The target is a Streptomyces hydrolase with the metallo-β-lactamase (MBL) fold. Its site for the binder combines β-strands bearing hydrophobic side chains with neighbouring loops rich in glycine and charged residues.

Target sequence: GDLTLEGHTFELKGGPAGLPDRHYLWQAESRALLGGVLLFQQEHVWVADTPTPDDRAAWIDLLDEMAALAPELVVPGHRLPGTAADASAITATRAYLTAFEEELGKAADGAALTEALVKRYPDNGMLIAAQIGAKVAKGEMKWG

Starting minibinder, 86 residues: SSSKSKSLSELLDVLPDSKDPNAYALAFLGGIAELSGGPGFPFSKKAVKSVYKLMVKEIEKILKSNIPEEVKEEYRKLKEEVEKKL

Computed backbone of the complex, before any changes:
């Protein structure tokens, strides 16, 4: 449904069958997208809550939906301070999830996956997200 | 104004339930705060201050949860940054 704050309307979008509790806000007038927990920029992506390949594939589909809106302002819920508020957060999150799947298929365990993610993203913040996400994806830890 | 806008608490009430409702709330509040005062989002100073106060409350709830201490430390850093805006 729609939300209104001081005369500005935000559309609640997302929540597909594969990720029914994952939403973002779209403000069509300014072409602004508020990514909530779906967008990360210059931080390791929190994937512990999407522990299966199917969950993460659904996340990528949702990112493609966001990109198709051609937003001009994009605010990730998680980012390193000083990063831009533009569509690059969508592409960065998508690229990270793609890299995560690639390294997941190669890594023997969570420690190896963490090492691979850090090598690909040596400047990303929130290392704990990579560490926990890798362990959960390898079945070494449960999250939730 | 003649038309009532939803309060920021009311905005949070329309978000669906999730595994991490406080993290969802915090992320959307942060997004609204980031856009405030910029092109297309001339929210009042009162509304922006309310957003920051709600962010602190959501972070405090997250800090009481049963998550690893290393994750809590990141939220404490965020809380300090938000409190500087109050």
């Amino acid at each position: 449904g729609d939300l209104t704050l001081e005369g500005h309307t935000f559309e609640l979008k997302g929540g597909p069958a594969g990720l029914p509790d994952r939403h973002y806000l779209w403000q069509a007038e300014s072409r602004a997208l508020l990514g909530g927990v779906l967008l990360f920029q210059q931080e390791h992506v929190w994937v512990a809550d999407t522990p299966t390949p199917d969950d993460r594939a659904a996340w990528i589909d949702l990112l493609d939906e966001m990109a198709a809106l051609a937003p001009e302002l994009v605010v990730p819920g998680h980012r390193l301070p000083g990063t831009a508020a533009d569509a690059s957060a969508i592409t960065a999150t998508r690229a990270y999830l793609t890299a995560f799947e690639e390294e997941l298929g190669k890594a023997a365990d969570g420690a190896a996956l963490t090492e691979a993610l850090v090598k690909r993203y040596p400047d990303n913040g929130m290392l704990i997200a990579a560490q926990i996400g890798a362990k959960v994806a390898k079945g070494e830890m449960k999250w939730g | 104004s003649s038309s009532k806008s939803k309060s920021l608490s009311e905005l949070l009430d329309v978000l669906p339930d999730s595994k991490d409702p406080n993290a969802y709330a915090l992320a959307f509040l942060g997004g609204i705060a980031e856009l405030s005062g910029g092109p297309g989002f001339p929210f009042s100073k009162k509304a922006v201050k309310s957003v920051y106060k709600l962010m602190v409350k959501e972070i405090e709830k997250i800090l009481k949860s049963n998550i690893p201490e290393e994750v809590k430390e990141e939220y404490r850093k965020l809380k300090e940054e938000v409190e500087k805006k109050l």

All structures and binding effects here were computed, and would need experiments to confirm them.

At the start, the binder's first helix laid Y24, A27, F28, E34 and L35 across the site, and the following loop placed F41 and F43 against target F10. Below, target residues are labelled as such, and all others belong to the binder.

## Variant 1: L11M and G31S

Relative to the starting design, L11M with G31S left the predicted association about the same, and neither was kept. Position 11 made no stable contact with either side chain. In the first helix, G31 had grazed target L34 and V75, and serine only grazed target V75, P76 and G77. The binder shifted, apparently trading contacts without net benefit.

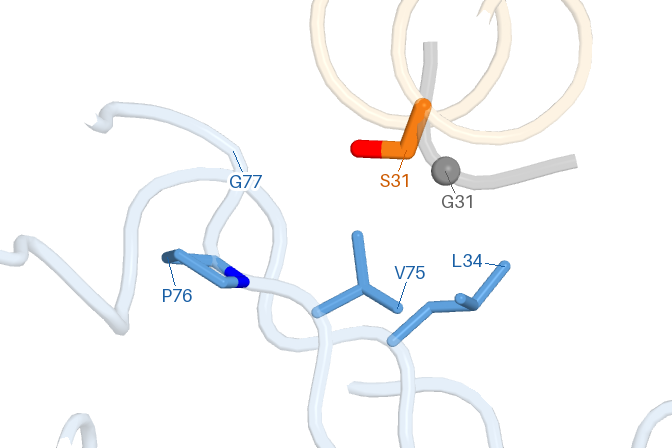
G31S near target L34, V75, P76 and G77, with the old side chain gray, the new one orange and target residues blue. Throughout, dashed lines are the polar contacts of just the one model drawn; the text follows the consensus of the predictions, so the two can differ.

## Variant 2: S18V and Y24E

The prediction placed S18V with Y24E above the starting design, making this the best design so far. Loop position 18 had no lasting contact before or after. Y24 had hydrogen-bonded to target R22 and the backbone of target D21, whereas glutamate bonded to both the backbone and side chain of target H23. A carboxylate can accept several hydrogen bonds, which probably suited this spot, although Y24E was not tested alone.

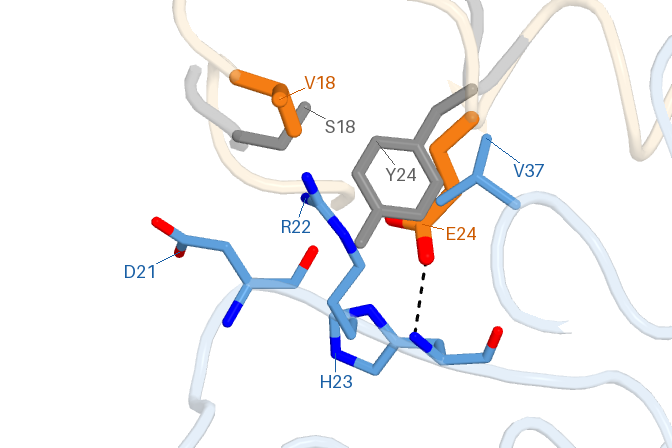
Y24E and S18V, shown with target D21, R22, H23 and V37.

## Variant 3: E24Y and G30A

With E24Y and G30A, the complex was expected to form far less readily, and both were dropped. No reliable bound arrangement emerged, so there were no new contacts to interpret. Removing the glutamate that bonded to target H23 plausibly hurt. Yet the starting design had accommodated tyrosine, so the added methyl at helix position 30, previously without stable target contact, may also have mattered.

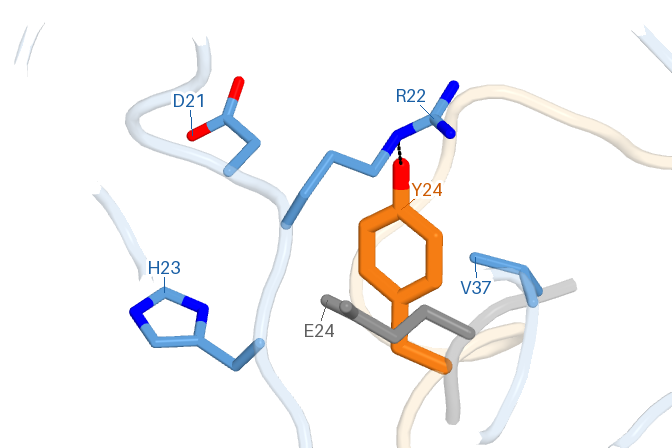
E24Y, shown with target D21, R22, H23 and V37.

## Variant 4: K4L and D17R

When K4L and D17R were applied, modelled binding persisted largely unchanged, and neither was retained. Near the N-terminus, leucine gained a hydrophobic contact with target L5 that lysine had lacked, while loop position 17 stayed unengaged. An added contact thus did not guarantee a better design.

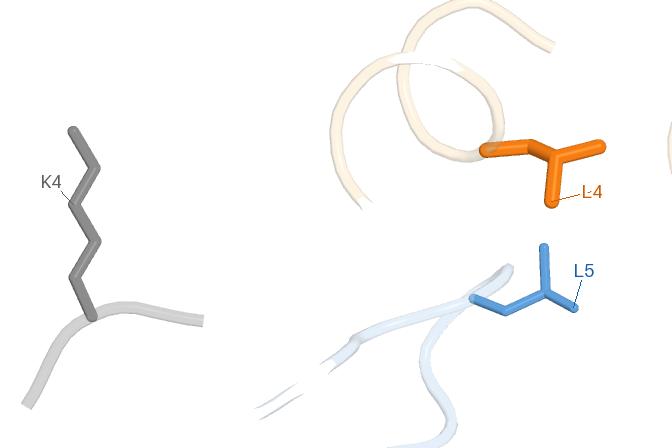
K4L beside target L5, with the old binder superimposed on the new pose.

## Variant 5: A27G and V71R

Compared with the best design so far, A27G and V71R weakened the predicted association and were discarded. Glycine gave up alanine's packing against target G36. In the third helix, V71 had brushed target W46, I128 and I132, but arginine found no stable partner. Glycine's tendency to loosen helices, or a charge facing a nonpolar patch, could explain the decline.

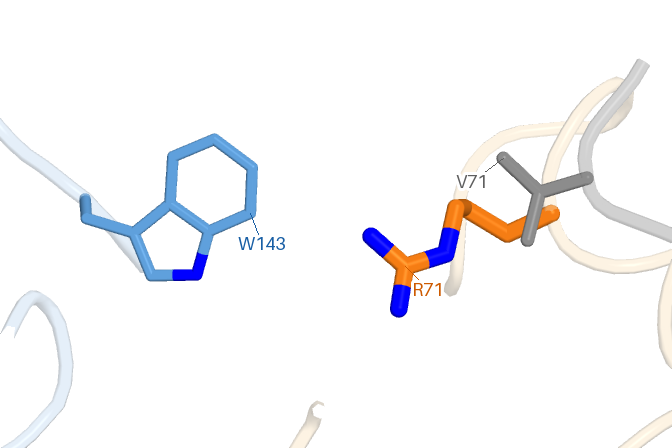
V71R near target W143, with the old binder superimposed on the new pose.

## Variant 6: P21S and E24D

P21S with E24D fell below the best design so far in predicted binding and was not kept. At the start of the first helix, serine lost proline's light touch on target D49. Aspartate still rested against target V37 but lost both hydrogen bonds to target H23. It carries glutamate's charge on a chain one carbon shorter, suggesting that reach mattered here.

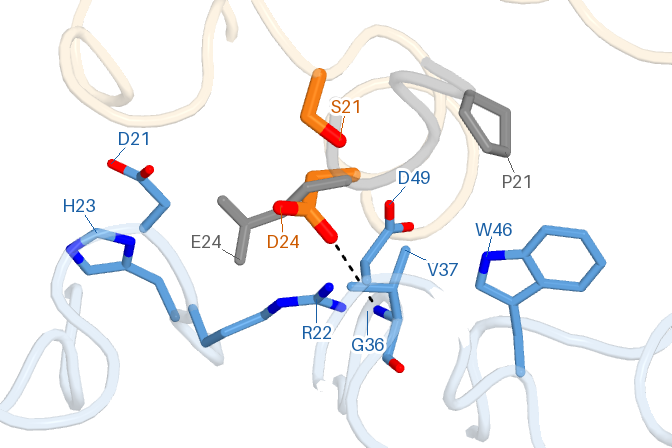
E24D and P21S, with target residues including H23, V37 and D49.

## Variant 7: L12K and A23K

Once the binder carried L12K and A23K, its complex was predicted to form more readily, and both were carried forward. Loop position 12 remained without a partner. A23, in the first helix, had only skimmed target V37, whereas the longer, positive lysine formed a salt bridge with target D49. That pairing was the likelier source of the gain, even though D20 now lay near the same negative charge.

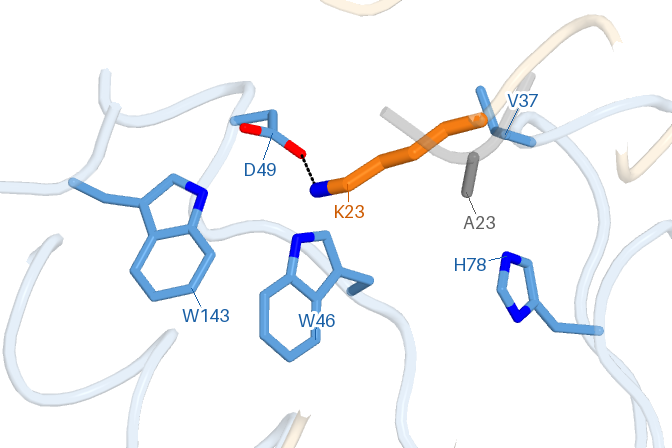
A23K among target V37, W46, D49, H78 and W143.

## Variant 8: K4R and L15I

Applying K4R and L15I was expected to strengthen binding, and this became the best design so far. Arginine made only glancing contact with target D2, where lysine had made none, and isoleucine lost the packing of loop residue L15 against target L12. Elsewhere, A27 gained contact with target V37. These small changes did not clearly explain the improvement.

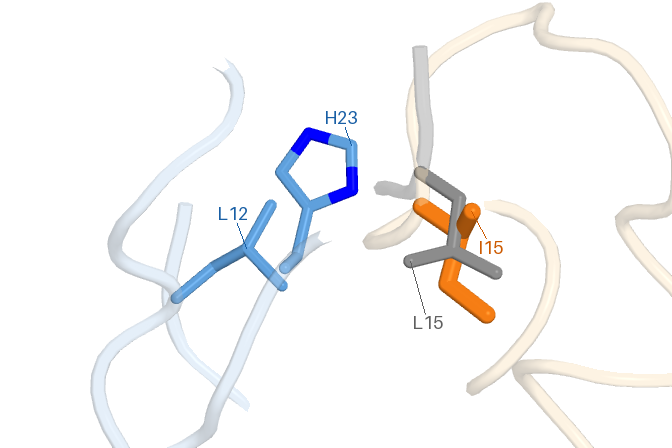
L15I, shown with target L12 and H23.

## Variant 9: A27Y and F28I

Against the best design so far, A27Y with F28I greatly weakened the computed association, and the pair was rejected. Tyrosine kept alanine's contacts with target G36, V37 and G77 and added target H78. F28 had spanned target L12, H23, Y24, L25 and G36, but isoleucine reached only target L25. Losing the broad aromatic ring therefore seemed the larger cost.

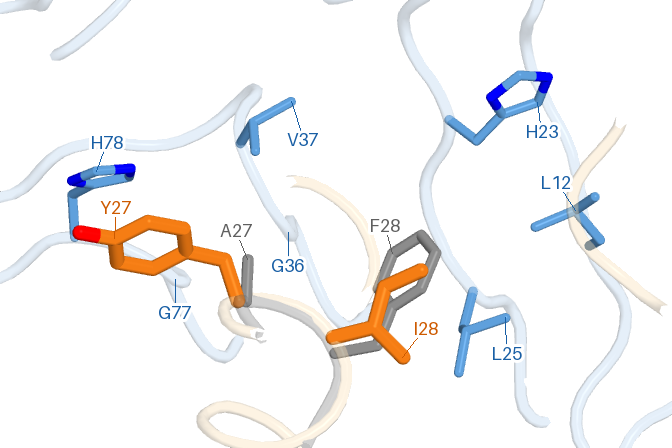
F28I and A27Y, with target residues including L12, L25, G36 and H78.

## Variant 10: S5K and S7V

Modelling put S5K with S7V below the best design so far, so both serines stayed. Lysine lost the hydrogen bond from S5 to target T4, while position 7 remained marginal to the interface. Between them, K6 lost its backbone hydrogen bonds to target D2 and T4. Either mutation may have disturbed this strand-like pairing along the target's N-terminal strand.

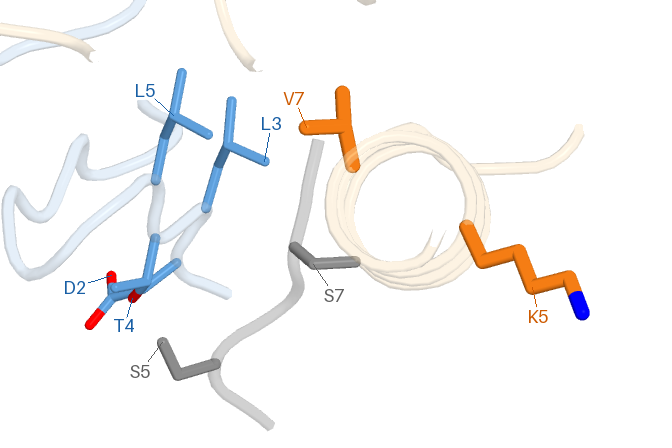
S7V and S5K alongside target D2, L3, T4 and L5.

## Variant 11: A27Y and G40Q

With A27Y and G40Q, the complex was predicted to form about as readily, and neither was adopted. Tyrosine again added target H78 to alanine's contacts. Loop residue G40 had grazed target H8, and glutamine instead lay against target S30. Unless glutamine masked a penalty, tyrosine was tolerated, pointing further toward F28I as the problem in variant 9.

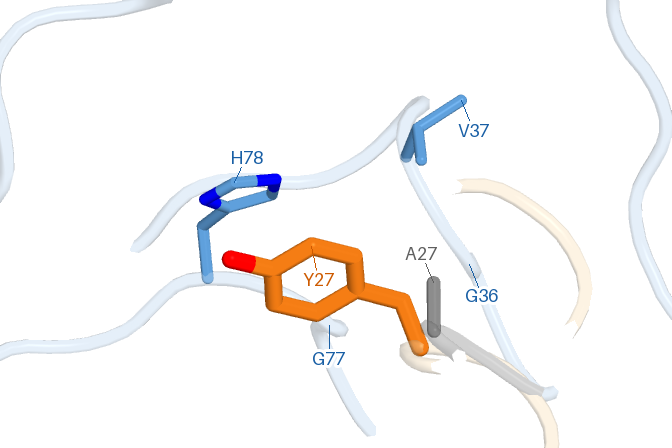
A27Y beside target G36, V37, G77 and H78.

## Variant 12: D20E and F28I

When D20E and F28I were introduced, modelled binding weakened, and both were set aside. Glutamate at loop position 20 left a negative charge near target D49, as aspartate had. Isoleucine again shrank the wide footprint of F28 to target L25 alone. This second decline with a different partner mutation supported a need for the ring.

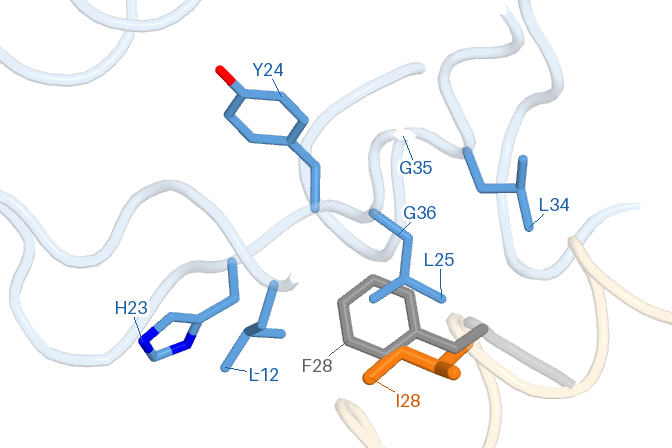
F28I, with target residues including L12, H23, Y24, L25 and G36.

## Variant 13: S7V and F43G

Relative to the best design so far, S7V with F43G sharply weakened the predicted association and was discarded. Glycine erased the packing of F43 on target L5, H8 and F10, probably uncovering that patch and loosening the binder's loop. Valine packed on target L5, where serine had only skimmed the strand. As in variant 10, however, the hydrogen bonds from positions 5 and 6 vanished, so both mutations may have contributed.

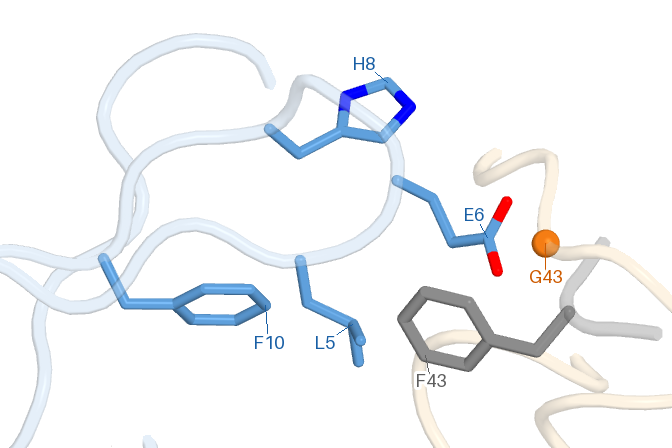
F43G near target L5, E6, H8 and F10.

## Variant 14: A27V and E34Q

The calculation placed A27V with E34Q far below the best design so far, and neither was kept. Valine retained alanine's partners, but glutamine lost the packing of E34 on target V75. The binder shifted, and the salt bridge from K23 to target D49 broke. Since tyrosine had seemed acceptable at 27, size alone was an unlikely cause. Valine's branching near the backbone or the lost charge at 34 might have been responsible.

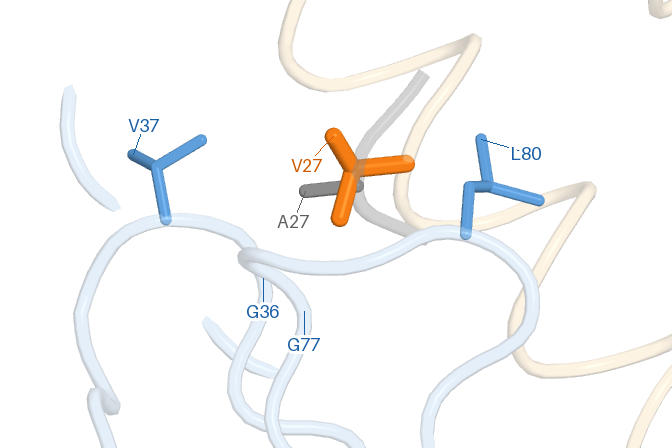
A27V among target G36, V37, G77 and L80.

## Variant 15: L11Y and E24I

After L11Y and E24I, the complex was expected to form much less readily, and the pair was dropped. Loop residue L11 had by now settled against target L3, a contact tyrosine did not keep. Isoleucine, with no polar side-chain atoms, could not replace glutamate's hydrogen bonds to target H23. The binder moved and its N-terminal pairing came apart, consistent with the loss of one or both anchors.

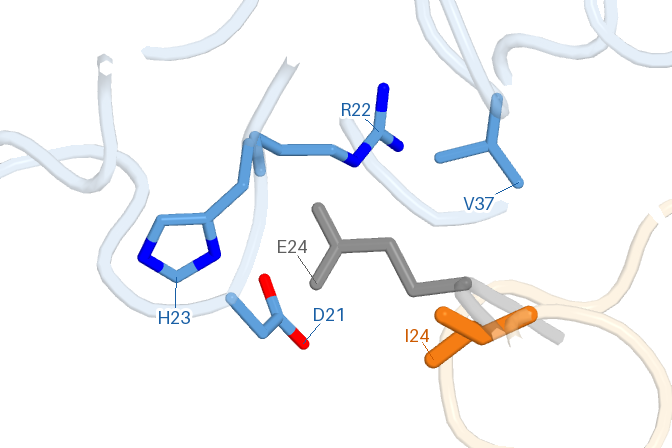
E24I, shown with target D21, R22, H23 and V37.

## Variant 16: K6V and L35Y

Introducing K6V and L35Y was predicted to weaken binding greatly, and neither was retained. Valine touched target L3 and kept the backbone bond to target T4, but lost the one to target D2. L35 had nestled against target F10, L34 and V75. Tyrosine instead met target A32 and L73 and hydrogen-bonded to target Q27 and S30. These new contacts apparently could not repay the lost packing and pairing.

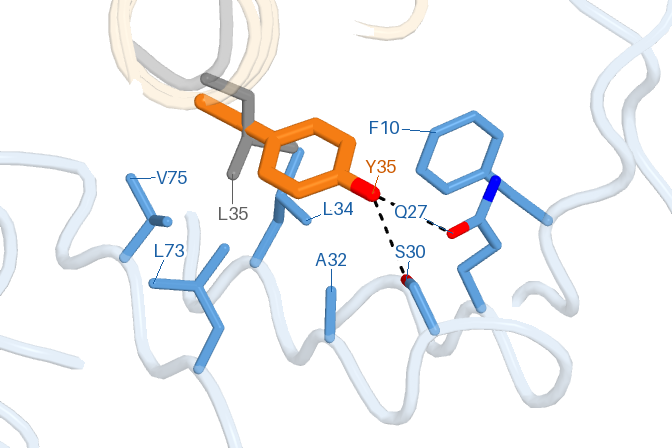
L35Y, with target residues including F10, Q27, S30, L34 and V75.

## The resulting design

The best design overall was variant 8, carrying K4R, L12K, L15I, S18V, A23K and Y24E. Its predicted binding was far better than the starting design's, and its interface was modelled with confidence.

Final sequence: SSSRSKSLSELKDVIPDVKDPNKEALAFLGGIAELSGGPGFPFSKKAVKSVYKLMVKEIEKILKSNIPEEVKEEYRKLKEEVEKKL

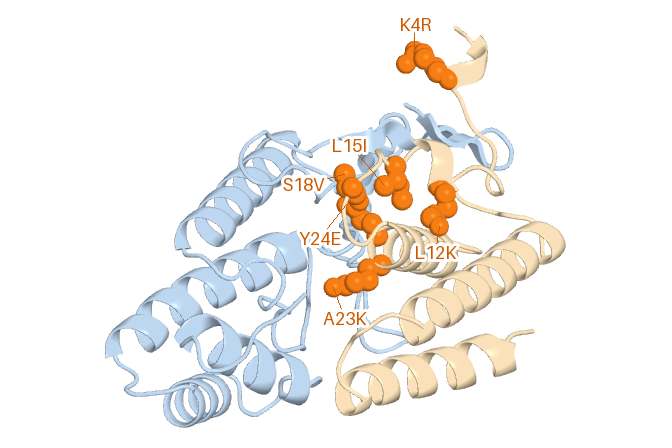
The final complex, with the target pale blue, the binder pale orange and side chains that differ from the start as orange spheres.

Because mutations came in pairs, preferences at single positions remained inferences. The predictions favored a hydrophobic centre: phenylalanine at 28 against target Y24 and L25, leucine at 35 against target L34 and V75, and phenylalanine at 43 against target L5, H8 and F10. F41, never varied, packed alongside. Around this centre, they favored glutamate at 24 to reach target H23, lysine at 23 to pair with target D49, and an N-terminal segment that kept S5, K6 and S7 and paired with the backbone of target D2 and T4.

They disfavored a shorter or nonpolar side chain at 24, removal of the rings at 28 or 43, tyrosine at 35, and disruption of that backbone pairing. Less certainly, they favored keeping L11, E34 and V71, and avoiding glycine or valine at 27.